A binder at this site on the cyclic di-GMP phosphodiesterase response regulator RpfG faces a mixed chemical problem. Hydrophobic side chains lie among lysines and arginines, many of them on loops, so the binder has to cover the greasy patches without burying positive charges unpaired.

The target sequence: MKNDTPIALIITEDFSTKLFLRKHLDQKFHLIEKKTSDDAITIAETTNLDLVILDDRIKDAIDLCFNLKKRKRLFTTPIILITKSLKKSFKQKALKSGIFDFLYLPLKEDHLLSLLKKCEENKKSIKKVSSISFKLKNNPNK

The starting antibody Fv: VH: QVQLVQSGAEVKKPGASVKVSCKAFGYTINAGVVHWVRQAPGQGLEWVGWIFPFLDMTNYAQKFQGRVTMTRDTSISTAYMELSRLRSDDTAVYYCARVDLQIGAMDIWGQGTMVTVSS VL: DIQMTQSPSSVSASVGDRVTIACRASESILSDLNWYQQRPGKAPQLLIYAASNLFSGVPSRFSGSGSGTDFTLTINSLQPEDFATYYCQQDIIFSYTFGGGTKLEIK

The two are predicted to dock like this:
């Protein structure tokens, strides 16, 4: 029996976004939901995360992405940024911070599922090139 | 065997730029993270930044933000570090090193590139 | 950033001696601590990773211990080729920081 249900961290204050993500992810992931950067960093340091979904409407979202990605244990963990922005300058800044890809508002199931497939393919591609294991010995928040 | 080979020594004037290359042999540059570490004469090791060539992601030490650029050319398995607006206190040996993502440490180091900045 | 403090800054010892070098982190780094050896005129080389794991090809007289904030590198039965500078380095965050180094001089 596999005991490693993947863990997703969801960082948003928006209620409708939380409901959408619960509906479409709850069967595939163990969900951890947080509202602030400080709480997100605390979880990232104590939990083996398989996915991060970050709402750009939270305070300092781009800085949070940068701070998460510099941590060894999240280095290859995909961060998806929820946004309504189509500006190239914003997208370039977000990508430089380590965002894997964008999920555009209004949220749609087929786009989310497509991004999840893209995340899985990327993890497989990284493992093929390098055997990565920075996981914590213990996962106290599971 | 696996090795990293760096470009040769450089002498520069203050205000100039330098670009150091780091070519990987025996492995593809995509297979790890390339870190740059410098050492001023008689001093300790100082981290400059890293590039993950597979994702073209970079991160620089705050001290070097705005002056350093790390790039790669995966077709020739080479990473680069460019440092601009050079000062005399940038005189150092610059090393590239591979971080093995399995063990998390810098397991392969280049031979070093001496960069001398003098008027 | 995470500050790494090494002590002593230098030590003189004889061949055959046991030498201990300490490294302290300003906050817990779990076991994410590496040790490097740098011989004069050469690039650093990895000795120990994850606090206590001996890197391939490193002589068994080298060992590492510690977790949290306090770490130790030990060299048993010092050899002439061990004349070098030793650095600790944290990698819990990829914004790496190194200790100041410990120069080992052989009498």
């Amino acid at each position: 029996m596999k005991n490693d249900t993947p863990i997703a961290l969801i960082i948003t204050e928006d209620f409708s976004t939380k409901l959408f993500l619960r509906k479409h992810l709850d069967q595939k992931f163990h969900l951890i939901e947080k509202k602030t950067s400080d709480d997100a960093i605390t979880i990232a340091e104590t939990t083996n995360l398989d996915l991060v979904i970050l709402d750009d409407r939270i305070k300092d979202a781009i800085d949070l992405c940068f701070n998460l990605k510099k941590r060894k244990r999240l280095f290859t963990t995909p961060i998806i940024l929820i946004t309504k922005s189509l500006k190239k300058s914003f997208k370039q800044k977000a990508l430089k911070s380590g965002i894997f890809d964008f999920l555009y508002l209004p949220l749609k199931e087929d786009h989310l599922l497509s991004l999840l497939k893209k995340c899985e393919e990327n993890k497989k591609s990284i493992k093929k090139v390098s055997s990565i294991s920075f996981k914590l010995k213990n996962n106290p928040n599971k | 065997q696996v090795q990293l080979v760096q470009s040769g020594a450089e002498v520069k004037k203050p205000g100039a730029s330098v670009k150091v290359s780091c070519k990987a042999f025996g492995y593809t540059i995509n297979a790890g993270v390339v870190h740059w570490v410098r050492q001023a004469p008689g001093q300790g090791l100082e981290w400059v930044g890293w590039i993950f060539p597979f994702l073209d992601m970079t991160n620089y030490a705050q001290k070097f933000q705005g002056r350093v650029t790390m790039t790669r050319d995966t077709s020739i398995s080479t990473a680069y570090m460019e440092l601009s607006r050079l000062r005399s206190d940038d005189t150092a040996v610059y090393y590239c090193a591979r971080v093995d993502l399995q063990i998390g440490a810098m397991d392969i180091w280049g031979q070093g590139t001496m960069v001398t900045v003098s008027s | 950033d995470i500050q790494m403090t090494q002590s002593p800054s230098s030590v003189s010892a004889s061949v055959g001696d046991r030498v201990t070098i300490a490294c302290r982190a300003s906050e817990s780094i779990l076991s994410d601590l590496n040790w490097y050896q740098q011989r004069p005129g050469k690039a650093p080389q990895l000795l120990i990773y994850a606090a206590s794991n001996l890197f391939s090809g490193v002589p068994s007289r080298f060992s590492g211990s510690g977790s949290g904030t306090d770490f130790t590198l030990t060299i048993n039965s010092l050899q002439p080729e061990d004349f070098a500078t030793y650095y600790c380095q944290q990698d819990i965050i990829f914004s790496y920081t190194f200790g100041g180094g410990t120069k080992l001089e052989i009498k």

Nothing here was measured; the structures and the effects on binding are all predictions. Numbering is sequential along each chain. Binder residues carry VH or VL, and those without a chain label belong to the target.

In the starting model, VH Val33, Trp50, Phe52 and Leu101 gathered around target Phe75, while VH Phe54 lay against the target helix at Ser125, Ile126 and Val129. VL Asp32 and Asp91 formed salt bridges with target Lys72, and the CDR-L3 backbone hydrogen-bonded to the backbone of Lys70 and Lys72. Each variant was built on and compared with the reference, meaning the best design up to that point.

VL Ile93 to Glu likely disfavored complex formation. The CDR-L3 isoleucine had rested against Lys70, and the variant could not be placed reliably on the target. An acid beside a lysine sounds attractive, but much of a lysine is hydrocarbon, and nonpolar contact may have been what this position supplied.

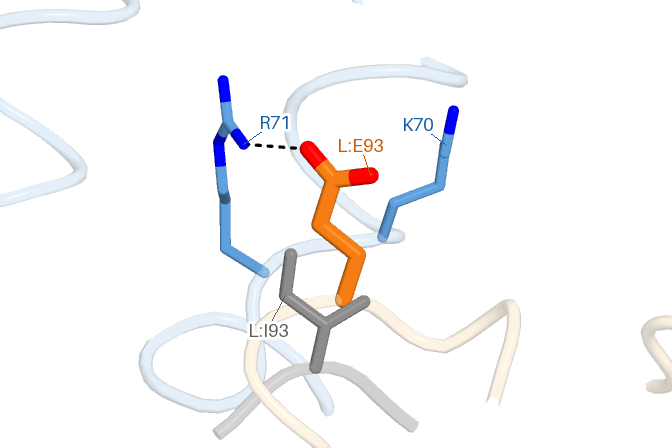
VL Ile93 to Glu beside target Lys70 and Arg71, with the old side chain gray, the new one orange and the target residues blue. Only one of the repeated predictions is pictured each time, with dashes for its possible hydrogen bonds; only those that persist from model to model count as bonds in the text.

Consider VH Ala31 to Leu, VH Leu101 to Ile and VL Asp32 to Thr. Together they hurt predicted binding, and no dependable pose emerged. VH Ala31 in CDR-H1 had grazed Val129, VH Leu101 in CDR-H3 had packed against Phe75, and VL Asp32 in CDR-L1 had paired with Lys72 and Arg73. Losing that charge was a plausible cost, though the added bulk and altered branching in VH could also have contributed.

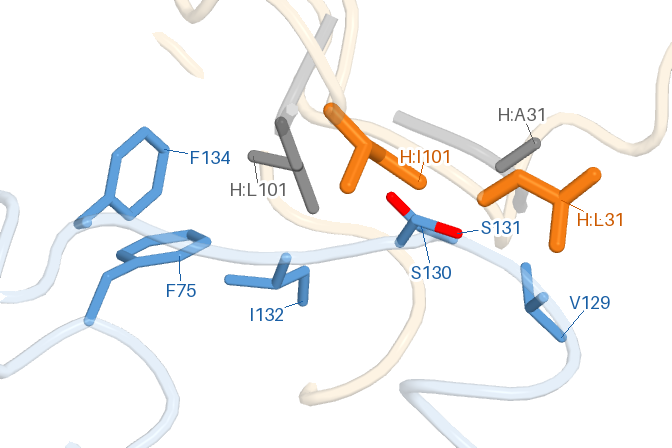
VH Ala31 to Leu and VH Leu101 to Ile, laid onto the reference pose near target Phe75, Val129, Ser130 and Ile132.

With VH Phe52 to Leu, VH Gly104 to Asn and VL Leu30 to Phe in place, predicted binding fell. VH Phe52 in CDR-H2 had met Phe75, whereas VH Gly104 had no stable contact and VL Leu30 only brushed Arg73. The variant's placement was uncertain. I suspect the loss of an aromatic partner for Phe75, but replacing a glycine can also disturb a loop.

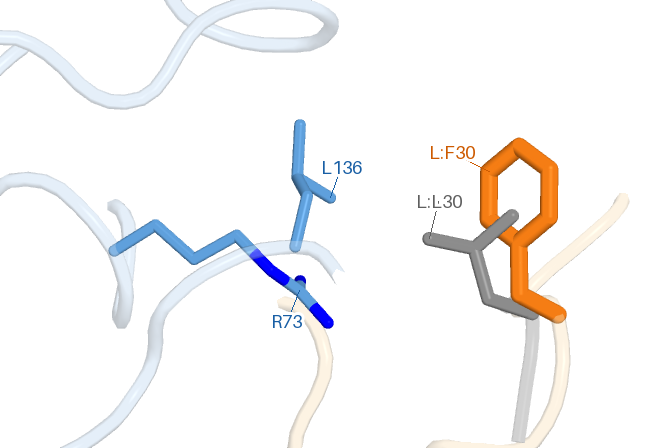
VL Leu30 to Phe, laid onto the reference pose, with target Arg73 and Leu136.

Predicted affinity after VH Phe54 to Asn and VL Asp91 to Gln was reduced. The first edit put a small polar amide where a ring had covered Ile126 and Val129, and the second neutralized a partner of Lys72. Either could explain why the model no longer settled on a pose.

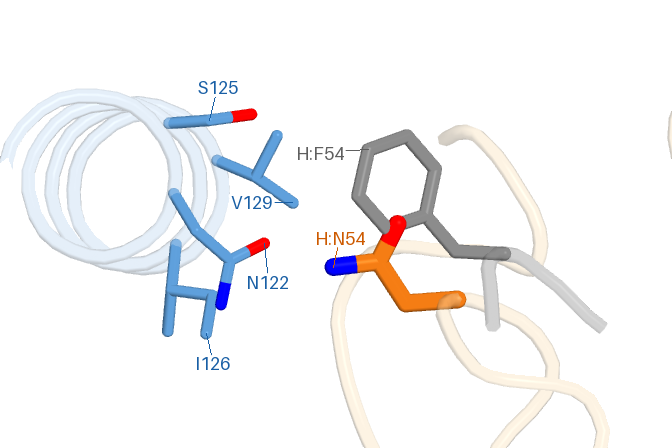
VH Phe54 to Asn beside target Asn122, Ser125, Ile126 and Val129.

VH Trp50 to Lys with VL Ile93 to Ser likely worked against complex formation. The tryptophan had flanked Phe75 and the isoleucine had lain on Lys70, and no trustworthy pose remained without them. Both edits removed nonpolar surface, and the lysine also brought positive charge toward a basic loop, presumably a poor match. The starting design remained the reference.

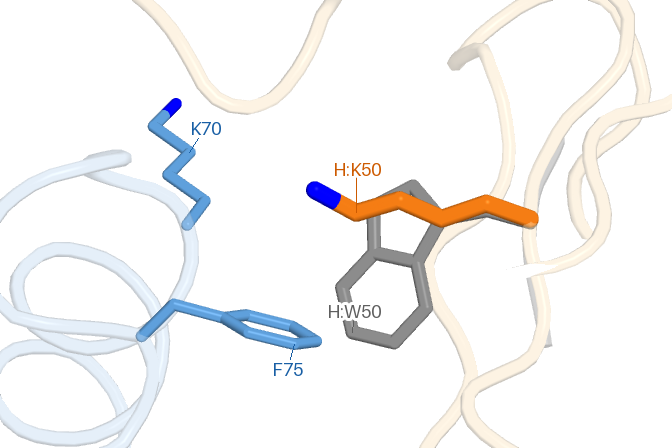
VH Trp50 to Lys, laid onto the reference pose, with target Lys70 and Phe75.

Now take VH Ile103 to Glu. It helped predicted binding, and this variant became the reference. The CDR-H3 isoleucine had made no lasting contact, and the glutamate only just reached Lys72. The pose shifted, bringing VH Leu101 onto Thr76, while VH Asn59 left Phe66 and VL Asp32 lost its salt bridge to Arg73. Those contacts hardly explained the gain, although an acid may have suited the generally positive surroundings.

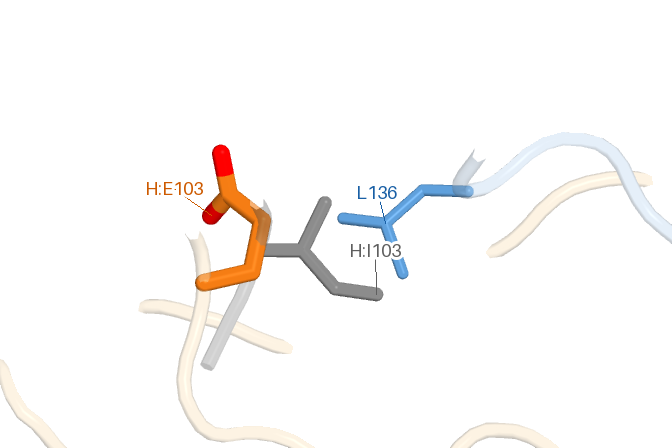
VH Ile103 to Glu near target Leu136, with the old binder laid onto the new pose.

With VH Ala31 to Ser in place, modelled binding stayed about level. Serine packed against Ser133 just as alanine had, so the hydroxyl seemed to add little. The pose moved and VH Leu101 came away from Thr76. The reference was retained.

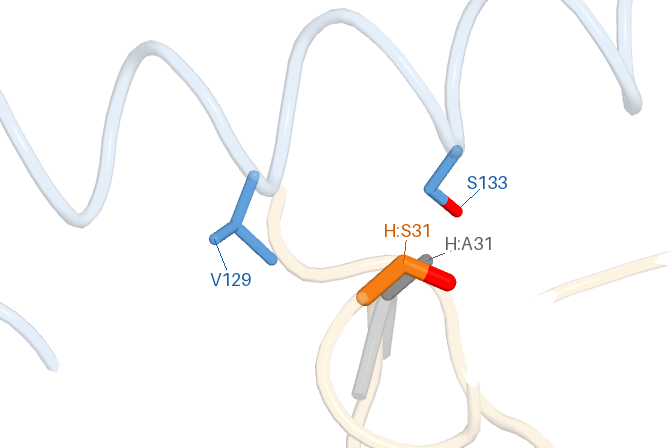
VH Ala31 to Ser beside target Val129 and Ser133.

Computed affinity after VH Leu55 to Lys and VH Gln102 to Glu was essentially unchanged. In CDR-H2, the leucine had skimmed Asn122 and Ile126, and the lysine hydrogen-bonded to Asn122. In CDR-H3, the glutamine had leaned on Phe134, but the glutamate found no regular partner. A gain and a loss may have cancelled, and the variant was set aside.

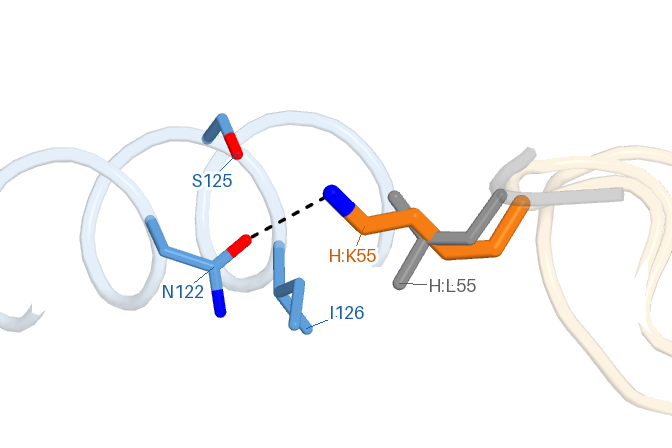
VH Leu55 to Lys beside target Asn122, Ser125 and Ile126.

The combination of VH Ala31 to Ser, VH Asp56 to Gly and VH Asp107 to Tyr likely favored complex formation, and all three edits were carried forward. The serine traded alanine's packing on Ser133 for glancing contact with Val129 and Ser130. Neither aspartate had engaged the target steadily, nor did the glycine in CDR-H2, and the tyrosine in CDR-H3 merely grazed Ser133. Such faint contacts singled out no edit as the cause. In this new reference, VH Glu103 formed a salt bridge with Lys137.

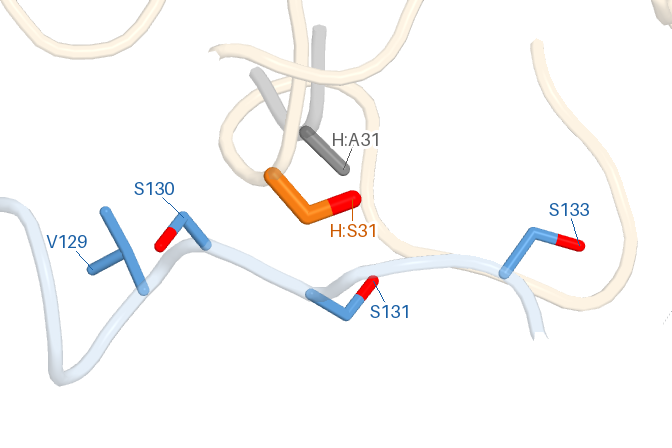
VH Ala31 to Ser with target Val129, Ser130, Ser131 and Ser133.

Then came VH Ser31 to Ala, VH Glu103 to Tyr and VH Tyr107 to Ser. They hurt predicted binding badly. VH Ala31 returned to Ser133, VH Tyr103 lay against Leu136 in place of the salt bridge to Lys137, and VH Ser107 made only light contact with Phe134 and Leu136. The pose also shifted, and VH Leu101 lost Ser130. The missing charge pair and the missing ring at VH position 107 were both reasonable suspects.

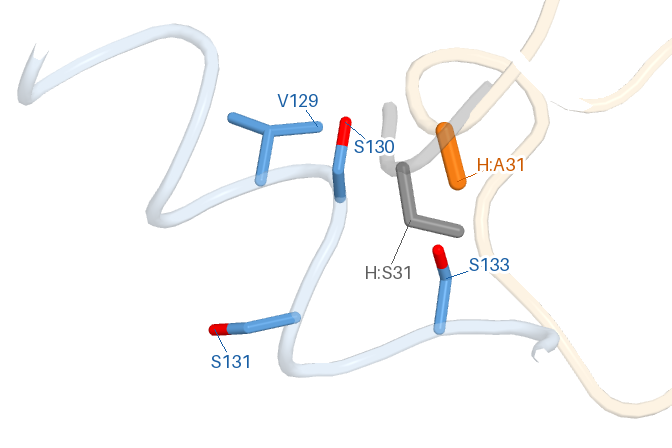
VH Ser31 to Ala with target Val129, Ser130, Ser131 and Ser133.

With VH Arg98 to His and VL Phe55 to Tyr in place, predicted binding held roughly steady. Neither the CDR-H3 position nor the CDR-L2 position touched the target consistently before or after, which fitted the lack of effect. The edits were not kept.

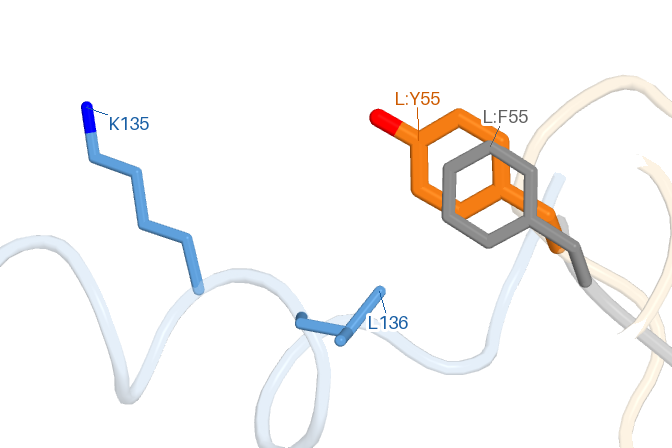
VL Phe55 to Tyr with target Lys135 and Leu136.

Expected affinity after VH Glu103 to Ile and VH Tyr107 to Asp was sharply reduced. Restoring these starting residues removed the acid that paired with Lys137 and the ring near Ser133, and left no credible pose. VH Ser31 and Gly56 were still present, so they apparently could not sustain the improved interface by themselves.

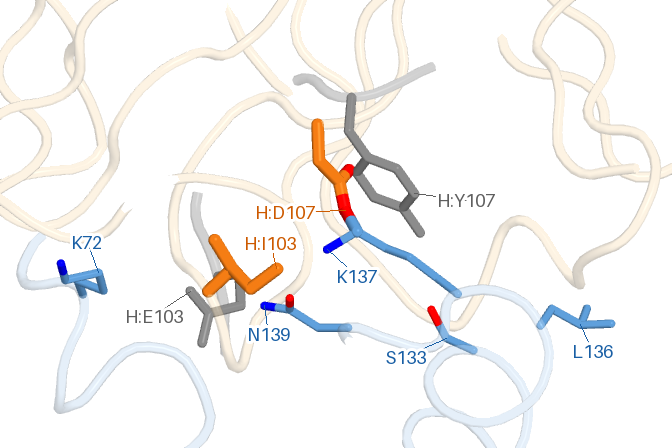
VH Glu103 to Ile and VH Tyr107 to Asp with target Lys72, Ser133, Leu136, Lys137 and Asn139.

VH Ser31 to Leu with VL Ser56 to Gln likely disfavored complex formation, and by a wide margin. Where VH Ser31 had brushed Val129 and Ser130, the leucine packed against Val129 and Ile132 and made a backbone hydrogen bond to Ser133. The glutamine in CDR-L2 just reached Asn138, where the serine had no consistent contact. These added contacts did not explain the loss. Both variants carrying VH Leu31 fared poorly, which suggested a preference for a small residue, but leucine was never tested alone.

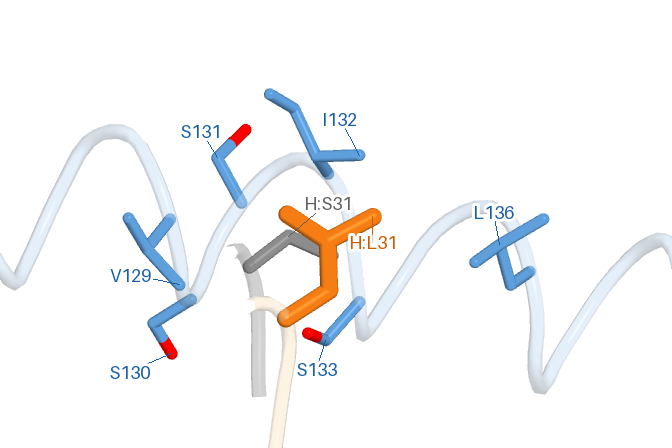
VH Ser31 to Leu among target Val129, Ser130, Ile132 and Ser133.

Turn to VL Ile92 to Leu and VL Phe94 to Leu. The pair helped predicted binding and passed into the reference. The backbone hydrogen bonds to Lys72 and Lys70 survived, and VL Leu94 packed against Lys72 and Phe75 as the phenylalanine had. The differences lay elsewhere: VH Tyr107 settled onto Phe134 and VL Asp32 regained its salt bridge to Arg73, while VH Glu103 lost its own to Lys137. The reshaped CDR-L3 side chains may have let the Fv seat more comfortably.

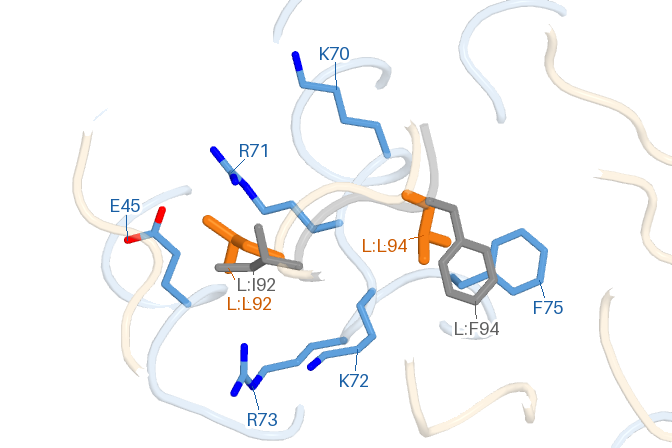
VL Ile92 to Leu and VL Phe94 to Leu with target Glu45, Lys70, Arg71, Lys72, Arg73 and Phe75.

With VH Tyr107 to Asp in place, computed binding fell. The tyrosine had packed against Phe134 and hydrogen-bonded to its backbone, whereas the aspartate held no contact. This single edit isolated the tyrosine's contribution. Aspartate presumably lacked the reach and the broad surface, and its charge did not compensate, even near a lysine-rich loop.

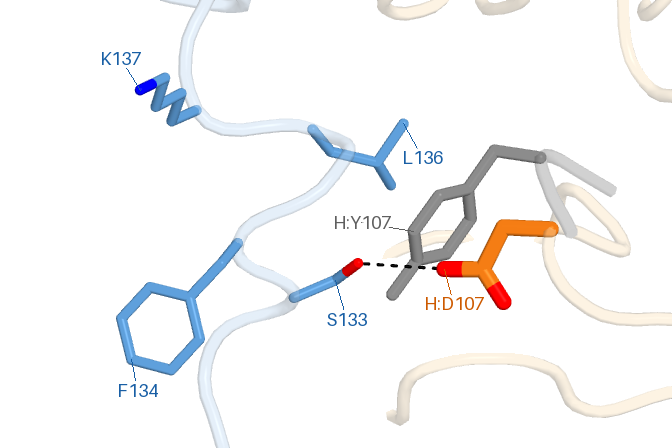
VH Tyr107 to Asp beside target Ser133, Phe134, Leu136 and Lys137.

Predicted affinity after VH Gln102 to Glu was improved, and the variant became the reference. The glutamine by now had no stable partner, while the glutamate formed a salt bridge with Lys135. Nearby, VH Asp100 gained packing on Lys135 and a hydrogen bond to the Leu136 backbone, and VH Glu103 came against Leu136. The same edit had brought no gain when paired with VH Leu55 to Lys. Either that partner masked it or, as the new salt bridge suggested, the intervening edits had brought Lys135 within reach.

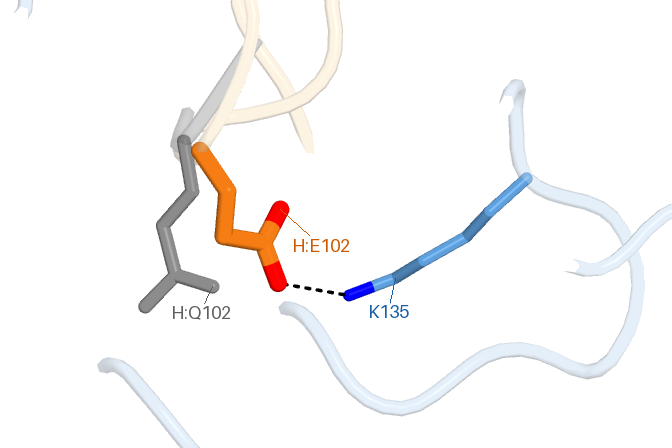
VH Gln102 to Glu beside target Lys135.

VL Leu94 to Val likely disfavored complex formation. Leucine had contacted Arg71, Lys72 and Phe75. Valine kept the backbone hydrogen bond to Lys70 but packed only against Lys70 and Lys72. Meanwhile, VH Glu102 exchanged its salt bridge to Lys135 for a hydrogen bond and packing with Thr76, and VH Glu103 left Leu136. Since phenylalanine and leucine had both reached Phe75, valine was probably too short.

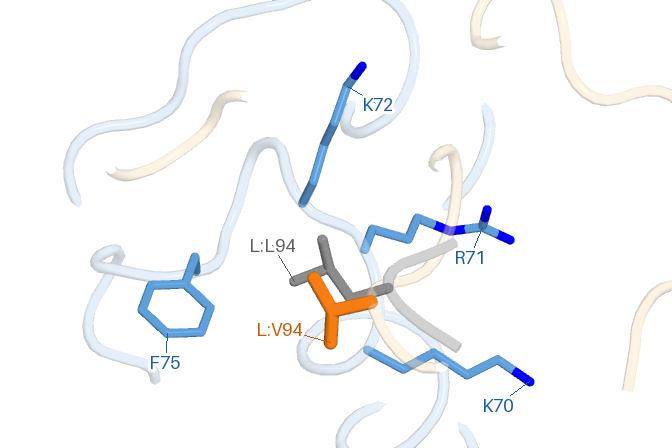
VL Leu94 to Val with target Lys70, Arg71, Lys72 and Phe75.

The best design overall was therefore the variant that added VH Gln102 to Glu on its own: VH: QVQLVQSGAEVKKPGASVKVSCKAFGYTINSGVVHWVRQAPGQGLEWVGWIFPFLGMTNYAQKFQGRVTMTRDTSISTAYMELSRLRSDDTAVYYCARVDLEEGAMYIWGQGTMVTVSS VL: DIQMTQSPSSVSASVGDRVTIACRASESILSDLNWYQQRPGKAPQLLIYAASNLFSGVPSRFSGSGSGTDFTLTINSLQPEDFATYYCQQDLILSYTFGGGTKLEIK

It also carried VH Ala31 to Ser, VH Asp56 to Gly, VH Ile103 to Glu, VH Asp107 to Tyr, VL Ile92 to Leu and VL Phe94 to Leu. Its predicted binding was far better than that of the start, and its interface was modelled with confidence, with VH Glu103 once more paired with Lys137.

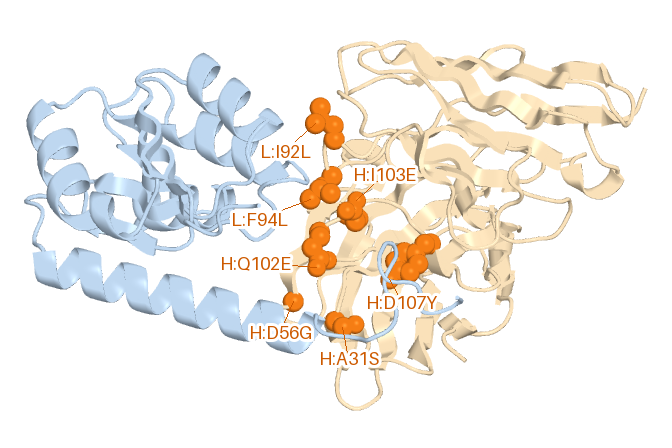
The whole final complex, with the target pale blue, the binder pale orange and the side chains that differ from the start as orange spheres.

Taken together, the predictions favored a hydrophobic enclosure for target Phe75, built from VH Val33, Trp50, Phe52 and Leu101 along with VL Leu94, and an aromatic VH Phe54 on the helix at Ile126 and Val129. They favored acids at VL positions 32 and 91 for Lys72, a nonpolar VL Ile93 along Lys70, and a CDR-L3 backbone paired with that same target loop. Much of the support for these inherited residues came from contacts and combined edits, so their individual weights remained uncertain.

Along the target loop from Phe134 to Lys137, the models preferred a CDR-H3 that matched the alternating chemistry, with VH Tyr107 against Phe134 and Leu136, and VH Glu102 and Glu103 facing Lys135 and Lys137. They argued against acids at VL position 93 or VH position 107, against shortening VL Leu94 and, less firmly, against bulk at VH position 31 or the loss of the CDR-H2 aromatics. On this basic surface, added negative charge was favored where it could approach a lysine without displacing useful packing.